# Side-chain replacements in a minibinder for Trichuris proteasome assembly chaperone 4

Our starting design was an 87-residue minibinder that laid a short strand along the edge of a target sheet and rested two helices against the neighbouring surface. The target was proteasome assembly chaperone 4 from Trichuris. All structures and binding effects here were computed, not measured.

Target sequence: MNDDSGMCRTVFETCEFDEQEYHFLLNSYSESCFVWIGTSITYGDLAIALKRPNDQVCFSTKLIDKTGSPVAEALAMKLAKKMGKQVFVSCNVEMESEKVLRFINQKVFEMNLKLEQVKSNSGTV

Starting binder: NENDTIIKAGKNTARVLKLLIADQAKLIKEVKSRIKELIKKIDDDDDISDEEKEAAKIRLKAFKSLLKILKAILKTLKELRKEAKKQ

Modelled complex:
Amino acid sequence: MNDDSGMCRTVFETCEFDEQEYHFLLNSYSESCFVWIGTSITYGDLAIALKRPNDQVCFSTKLIDKTGSPVAEALAMKLAKKMGKQVFVSCNVEMESEKVLRFINQKVFEMNLKLEQVKSNSGTV
Amino acid sequence: NENDTIIKAGKNTARVLKLLIADQAKLIKEVKSRIKELIKKIDDDDDISDEEKEAAKIRLKAFKSLLKILKAILKTLKELRKEAKKQ
Repeated sequence: MNDDSGMCRTVFETCEFDEQEYHFLLNSYSESCFVWIGTSITYGDLAIALKRPNDQVCFSTKLIDKTGSPVAEALAMKLAKKMGKQVFVSCNVEMESEKVLRFINQKVFEMNLKLEQVKSNSGTV
Repeated sequence: NENDTIIKAGKNTARVLKLLIADQAKLIKEVKSRIKELIKKIDDDDDISDEEKEAAKIRLKAFKSLLKILKAILKTLKELRKEAKKQ
């Protein structure tokens, strides 16, 4: 059942990390979520992942593959497992060093917790 | 009826959102083109195997779902930009 008639929950954050601005969008609906991470002005690689309630295995695939990078697909899989729903991830960052990837993953999961807190603080668990 | 929105803006956030809104139209156009190509492949191409046809159907469902979300996101991006400009 929907929480209210708005149907959409969004977290958008701009963060500075290692002297570079990163922009994060999480836009969450009841059955799906769209995530974008970028340092630039465009959508980048885009992947989907889906976890079905009756299936322990996550399906994922790249829909738009500009760079060959596994980052968008890997993050989509992690989020779909966590959220139990269909997740799209678009990622357009200039550097994919291990340090940057840890930052991106940590930030996205932190932002997802903000979405969950808004929902959970109404008395569940 | 309001969306639940949280924003933490930086110096360039409003400019980035403006440009991302502009890129949204290009992405929607690309997704529509991919949908059209997949429909033709599924319906009209007698040369593909059953396995290839099934893979195309899965991708078609994904692109159709993506298109719905991209159209809905445009309103959200405009609202986010409006909020970012208050900085």

The binder's Asp4, Ile6 and Lys8 made backbone hydrogen bonds along the target's Thr10, Phe12 and Thr14. Its first helix covered target Trp36 and Tyr43, and its second covered target Phe34, Leu63 and Phe88. Each round was compared with the baseline, the best design up to that point.

## Round 1: Ile6→Trp and Gly10→Lys

Binder Ile6 paired with the target strand and leaned on its Val11, while Gly10 grazed target Thr14. Now, with these replacements, predicted binding got far worse. No reliable pose emerged, so the cause remained open.

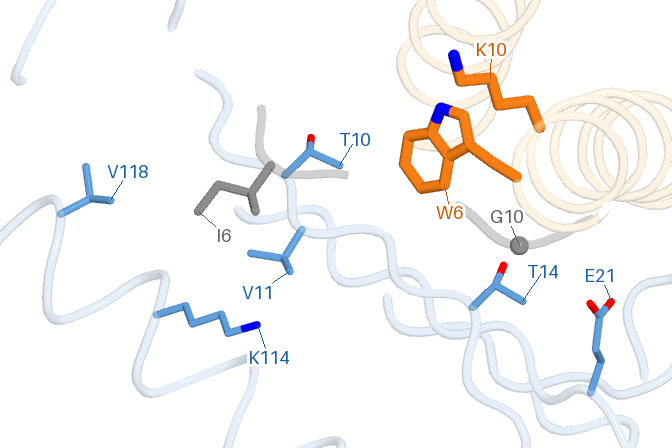
Ile6→Trp and Gly10→Lys overlaid on the earlier pose, with old side chains gray, new ones orange, and target residues including Val11 and Thr14 blue. In every panel, a dashed line is a polar contact in that particular model; a bond that most other predictions lack is treated as absent in the text.

## Round 2: Asn3→Met and Leu20→Met

Binder Asn3 brushed target Cys8, and Leu20 sat against target Trp36 and Tyr43. The variant's predicted affinity sank far below the baseline. Met20 reached target Phe12, Leu25 and Ile41 but left Tyr43, and binder Thr13 and Leu80 lost target Phe12. The longer side chain may have disturbed its neighbours' packing.

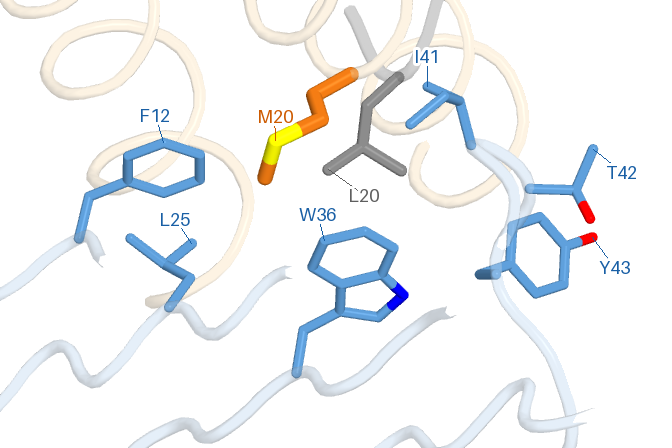
Leu20→Met among target Phe12, Leu25, Trp36 and Tyr43.

## Round 3: Arg15→Glu and Phe63→Met

Binder Arg15 skimmed target Ile41, and Phe63 rested on target Leu63. Our calculations indicated that this pair disfavored complex formation. Met63 kept its partner and Glu15 found none, while binder Asp4 and Leu80 lost packing elsewhere, for no obvious reason.

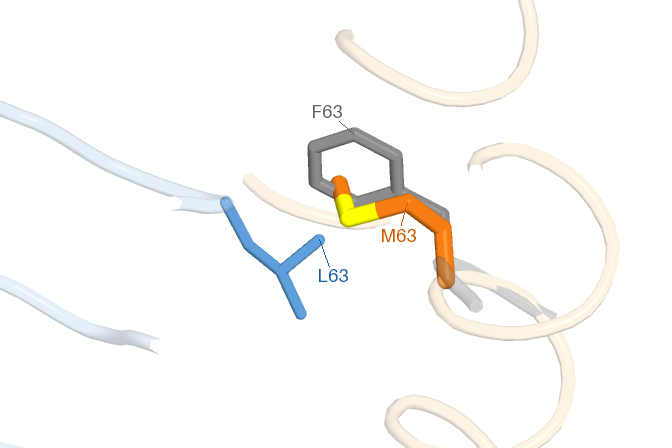
Phe63→Met beside target Leu63.

## Round 4: Leu27→Gln and Arg34→Val

Binder Leu27 lay against target Tyr43, and Arg34 hydrogen-bonded to the backbone of target Leu63. Next to the baseline, the variant was predicted to bind far worse, and it could not be placed reliably. Glutamine's polarity and valine's inability to form that bond were both plausible causes.

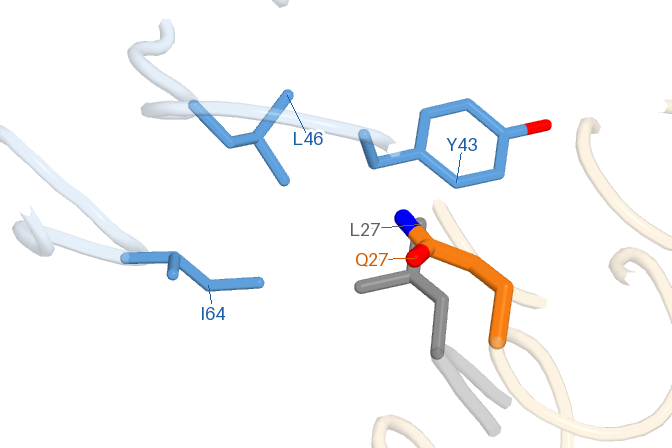
Leu27→Gln with target Tyr43, Leu46 and Ile64.

## Round 5: Asn1→Leu and Arg34→Gln

Binder Asn1 had no lasting partner, whereas Arg34 held the target backbone. When it came to this pair, modelled binding got much worse. Leu1 only grazed target Met7, and Gln34 lost the hydrogen bond, perhaps because it lacked arginine's reach.

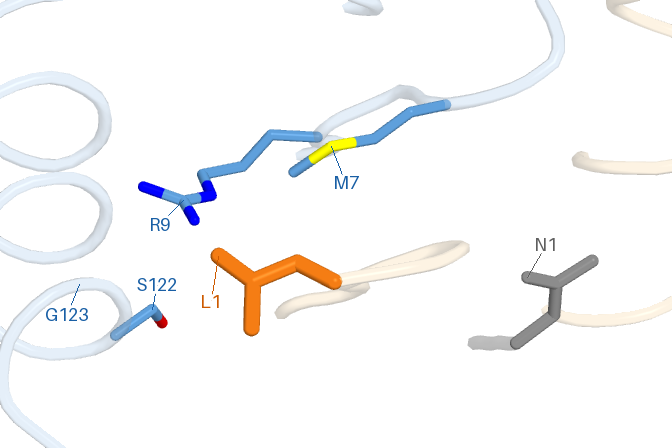
Asn1→Leu near target Met7 and Arg9, with the old binder overlaid on the new pose.

## Round 6: Gly10→Lys and Leu20→Met

Binder Gly10 sat in a loop near target Thr14, and Leu20 bridged target Trp36 and Tyr43. Computed affinity fell far below the baseline, with no dependable pose. Both replacements had now fared badly in different pairings, though neither had been tested alone.

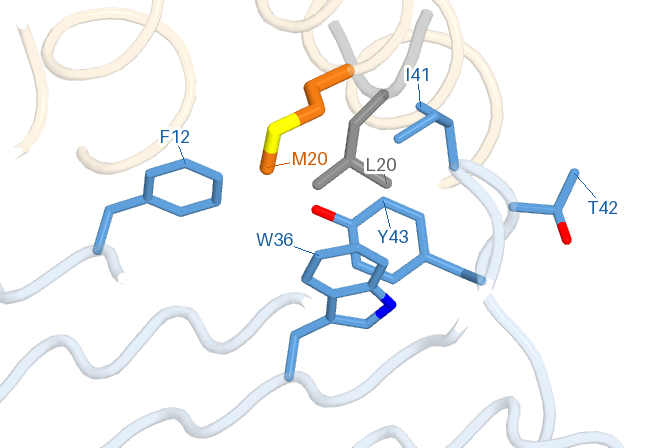
Leu20→Met with target Trp36, Ile41 and Tyr43.

## Round 7: Asn1→Arg and Glu30→Val

Binder Asn1 made no persistent contact, and Glu30 scarcely reached target Ile64. Our calculations indicated that the replacements strongly disfavored the complex. The pose was uncertain, and such marginal contacts did not explain the loss.

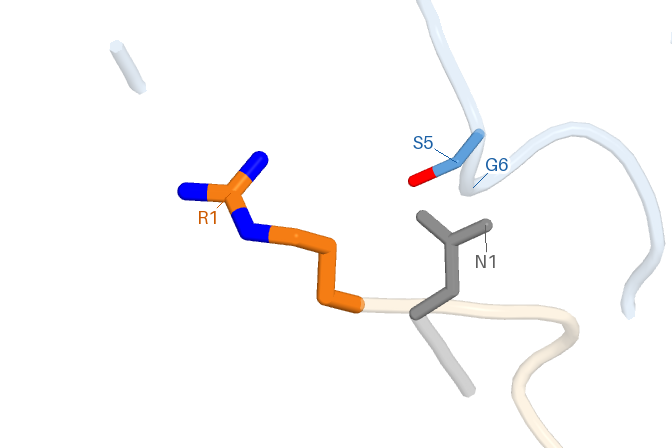
Asn1→Arg near target Ser5 and Gly6.

## Round 8: Leu17→Tyr and Ala72→Tyr

Binder Leu17 met target Phe12, and Ala72 met target Tyr29. Against the baseline, this variant was expected to bind far worse. Tyr17 kept its partner, and Tyr72 turned to target Ser5 and Cys8. The binder shifted and lost its backbone bonds to target Thr10, suggesting that the added bulk pried the strand loose.

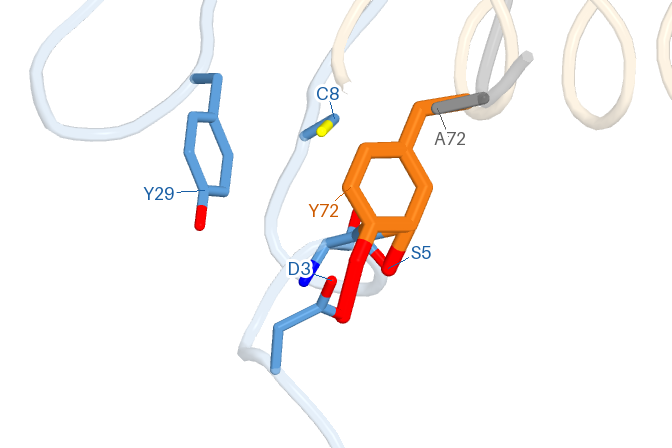
Ala72→Tyr with target Ser5, Cys8 and Tyr29.

## Round 9: Thr5→Ile and Ala72→Glu

Binder Thr5 brushed target Thr10, and Ala72 rested on target Tyr29. Now, with this pair, predicted binding got better, and the variant became the baseline. Both new residues touched those partners only lightly, so contacts did not explain the gain. Isoleucine's preference for strands may have helped.

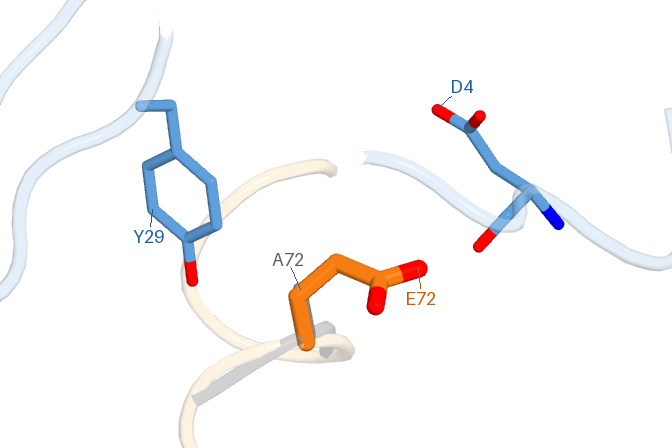
Ala72→Glu near target Asp4 and Tyr29.

## Round 10: Arg15→Glu and Leu66→Asp

Binder Arg15 had no stable partner, while Leu66 nestled among target Phe34, Leu46 and Phe88. Predicted affinity dropped far below the new baseline, and no trustworthy pose was found. Burying a carboxylate in that oily patch was the likelier problem.

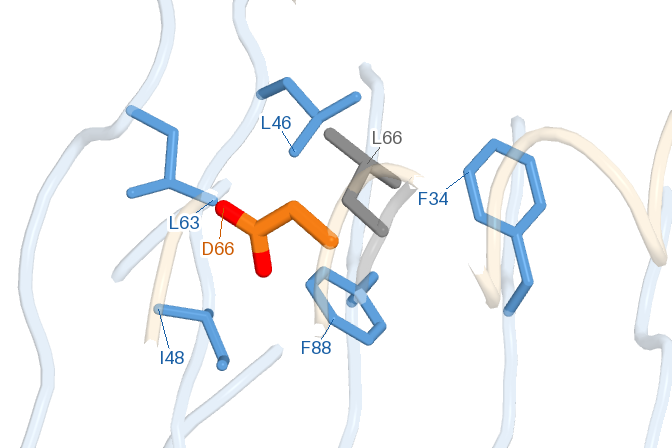
Leu66→Asp overlaid on the earlier pose, among target Phe34, Leu46 and Phe88.

## Round 11: Phe63→Tyr and Leu80→Phe

Binder Phe63 contacted target Leu63, and Leu80 covered target Thr10 and Phe12. Our calculations indicated that these replacements heavily disfavored binding. Yet Tyr63 added a hydrogen bond to its partner's backbone, and Phe80 also reached target Val11 and Leu25. The extra contacts left the loss unexplained, though crowding was possible.

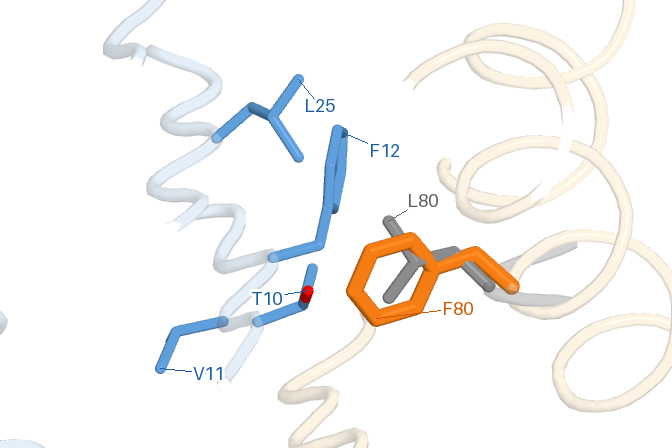
Leu80→Phe against target Thr10, Val11, Phe12 and Leu25.

## Round 12: Leu27→Ser and Glu72→Asp

Binder Leu27 leaned on target Tyr43, and Glu72 grazed target Tyr29. Next to the baseline, the variant was modelled as binding far worse. Asp72 hydrogen-bonded to target Tyr29 and Ser27 kept its partner, but binder Leu20 lost target Thr42 and Tyr43. Thinner hydrophobic cover there may have outweighed the new bond.

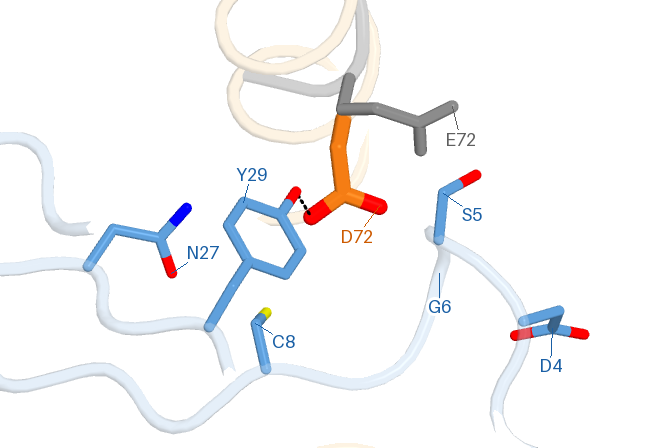
Glu72→Asp near target Cys8, Asn27 and Tyr29.

## Round 13: Ala62→Tyr and Thr76→Glu

Binder Ala62 touched target Ile48 and Leu63, and Thr76 touched target Thr10. When it came to these replacements, predicted binding improved, and both joined the baseline. Tyr62 kept alanine's partners and added target Leu50, Phe59 and Thr61, while Glu76 met target Cys8. The ring probably filled spare hydrophobic space, although its contribution was not isolated.

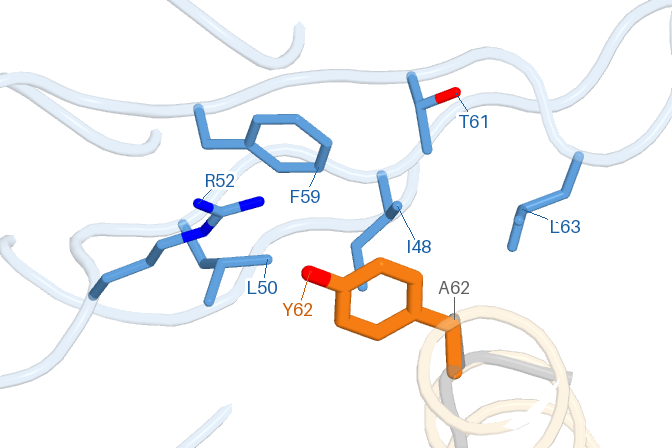
Ala62→Tyr among target Ile48, Leu50, Phe59, Thr61 and Leu63.

## Round 14: Glu2→Asn and Asp23→Ala

Binder Glu2 lacked a regular partner, while Asp23 lay against target Thr42 and Tyr43, bonding to the latter's backbone. Predicted affinity stayed about level with the baseline, which was retained. Asn2 brushed target Ser5 and Ala23 still met target Tyr43, suggesting that the hydrogen bond was dispensable.

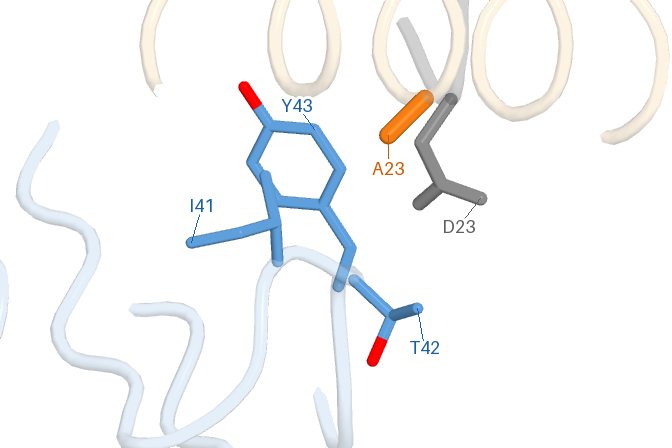
Asp23→Ala beside target Ile41, Thr42 and Tyr43.

## Round 15: Asn1→Ser and Glu2→Asn

Binder Asn1 skimmed target Met7, and Glu2 remained unengaged. Our calculations indicated that the pair was roughly neutral toward complex formation, so the baseline stood. Both new residues merely grazed the target's N-terminal stretch, presumably too lightly to matter.

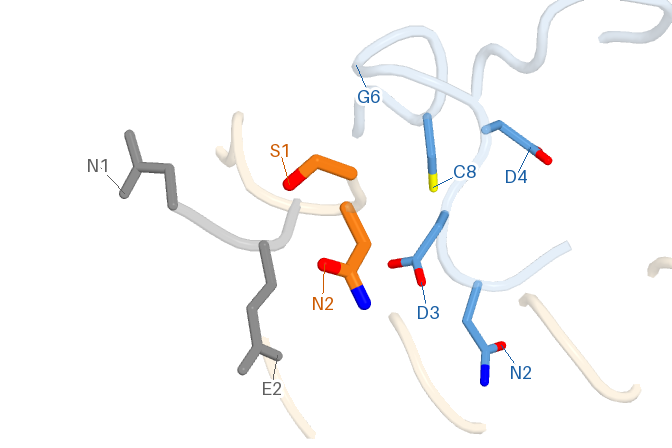
Asn1→Ser and Glu2→Asn near target Asn2 and Cys8, with the old binder overlaid on the new pose.

## Round 16: Phe63→Asp and Glu72→Lys

Binder Phe63 covered target Leu63, and Glu72 by now rested on target Tyr29. Compared with the baseline, the variant was predicted to bind much worse. Lys72 kept its partner, but Asp63 hardly reached target Leu63, and binder Tyr62 lost that leucine. A charge beside this hydrophobic patch probably hurt.

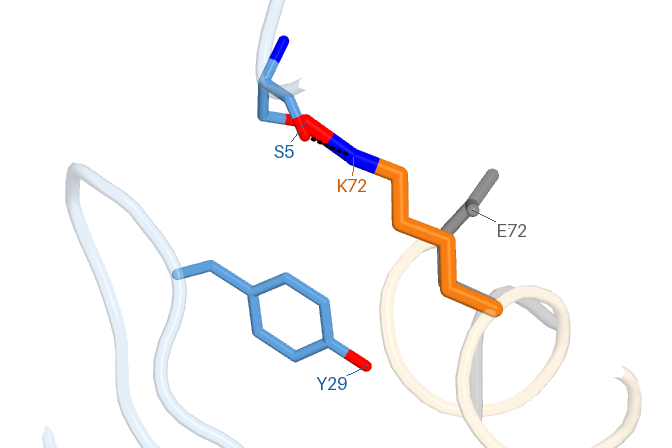
Glu72→Lys near target Ser5 and Tyr29.

## Round 17: Leu19→Ile and Asp23→Leu

Binder Leu19 contacted target Ile41, and Asp23 contacted target Thr42 and Tyr43. Now, with these replacements, computed binding got far worse, leaving no credible pose. Since alanine had been tolerated at binder position 23, awkward side-chain shape seemed likelier than the missing hydrogen bond.

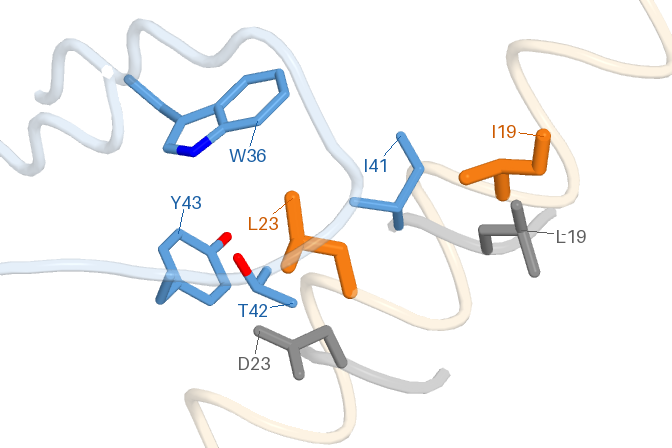
Leu19→Ile and Asp23→Leu with target Trp36, Ile41, Thr42 and Tyr43.

## Thr5→Ile, Ala62→Tyr, Ala72→Glu and Thr76→Glu together

The best design came from round 13 and carried these four replacements. It was predicted to bind far better than the start, with a confidently modelled interface.

Final binder: NENDIIIKAGKNTARVLKLLIADQAKLIKEVKSRIKELIKKIDDDDDISDEEKEAAKIRLKYFKSLLKILKEILKELKELRKEAKKQ

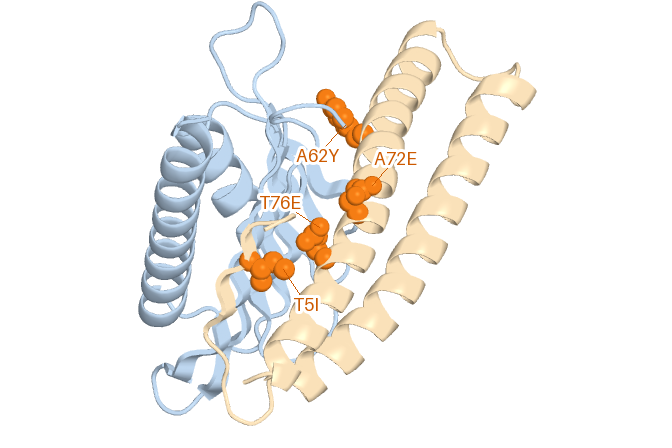
The final complex, with the target pale blue, the binder pale orange, and side chains that differ from the start as orange spheres.

So what did this target want? The predictions favored a paired strand through binder positions 4, 6 and 8, backed by well-fitted hydrophobic side chains: Leu20 and Leu27 around target Tyr43, Leu17 and Leu80 on target Phe12, Phe63 on target Leu63, and Leu66 by target Phe34 and Phe88. They also favored designs with an aromatic ring at binder position 62 and a long hydrogen-bond donor, Arg34, reaching the target backbone. Binder Ile5, Glu72 and Glu76 accompanied gains, and position 23 accepted aspartate or alanine.

Because replacements came in pairs, each preference remained an inference. Still, the predictions went against designs with aspartate at binder positions 63 or 66, polar residues at 27, methionine at 20, or bulky rings at 17, 72 or 80. They favored adding contacts where the target seemed to have room, while keeping the strand paired and the hydrophobic patches covered.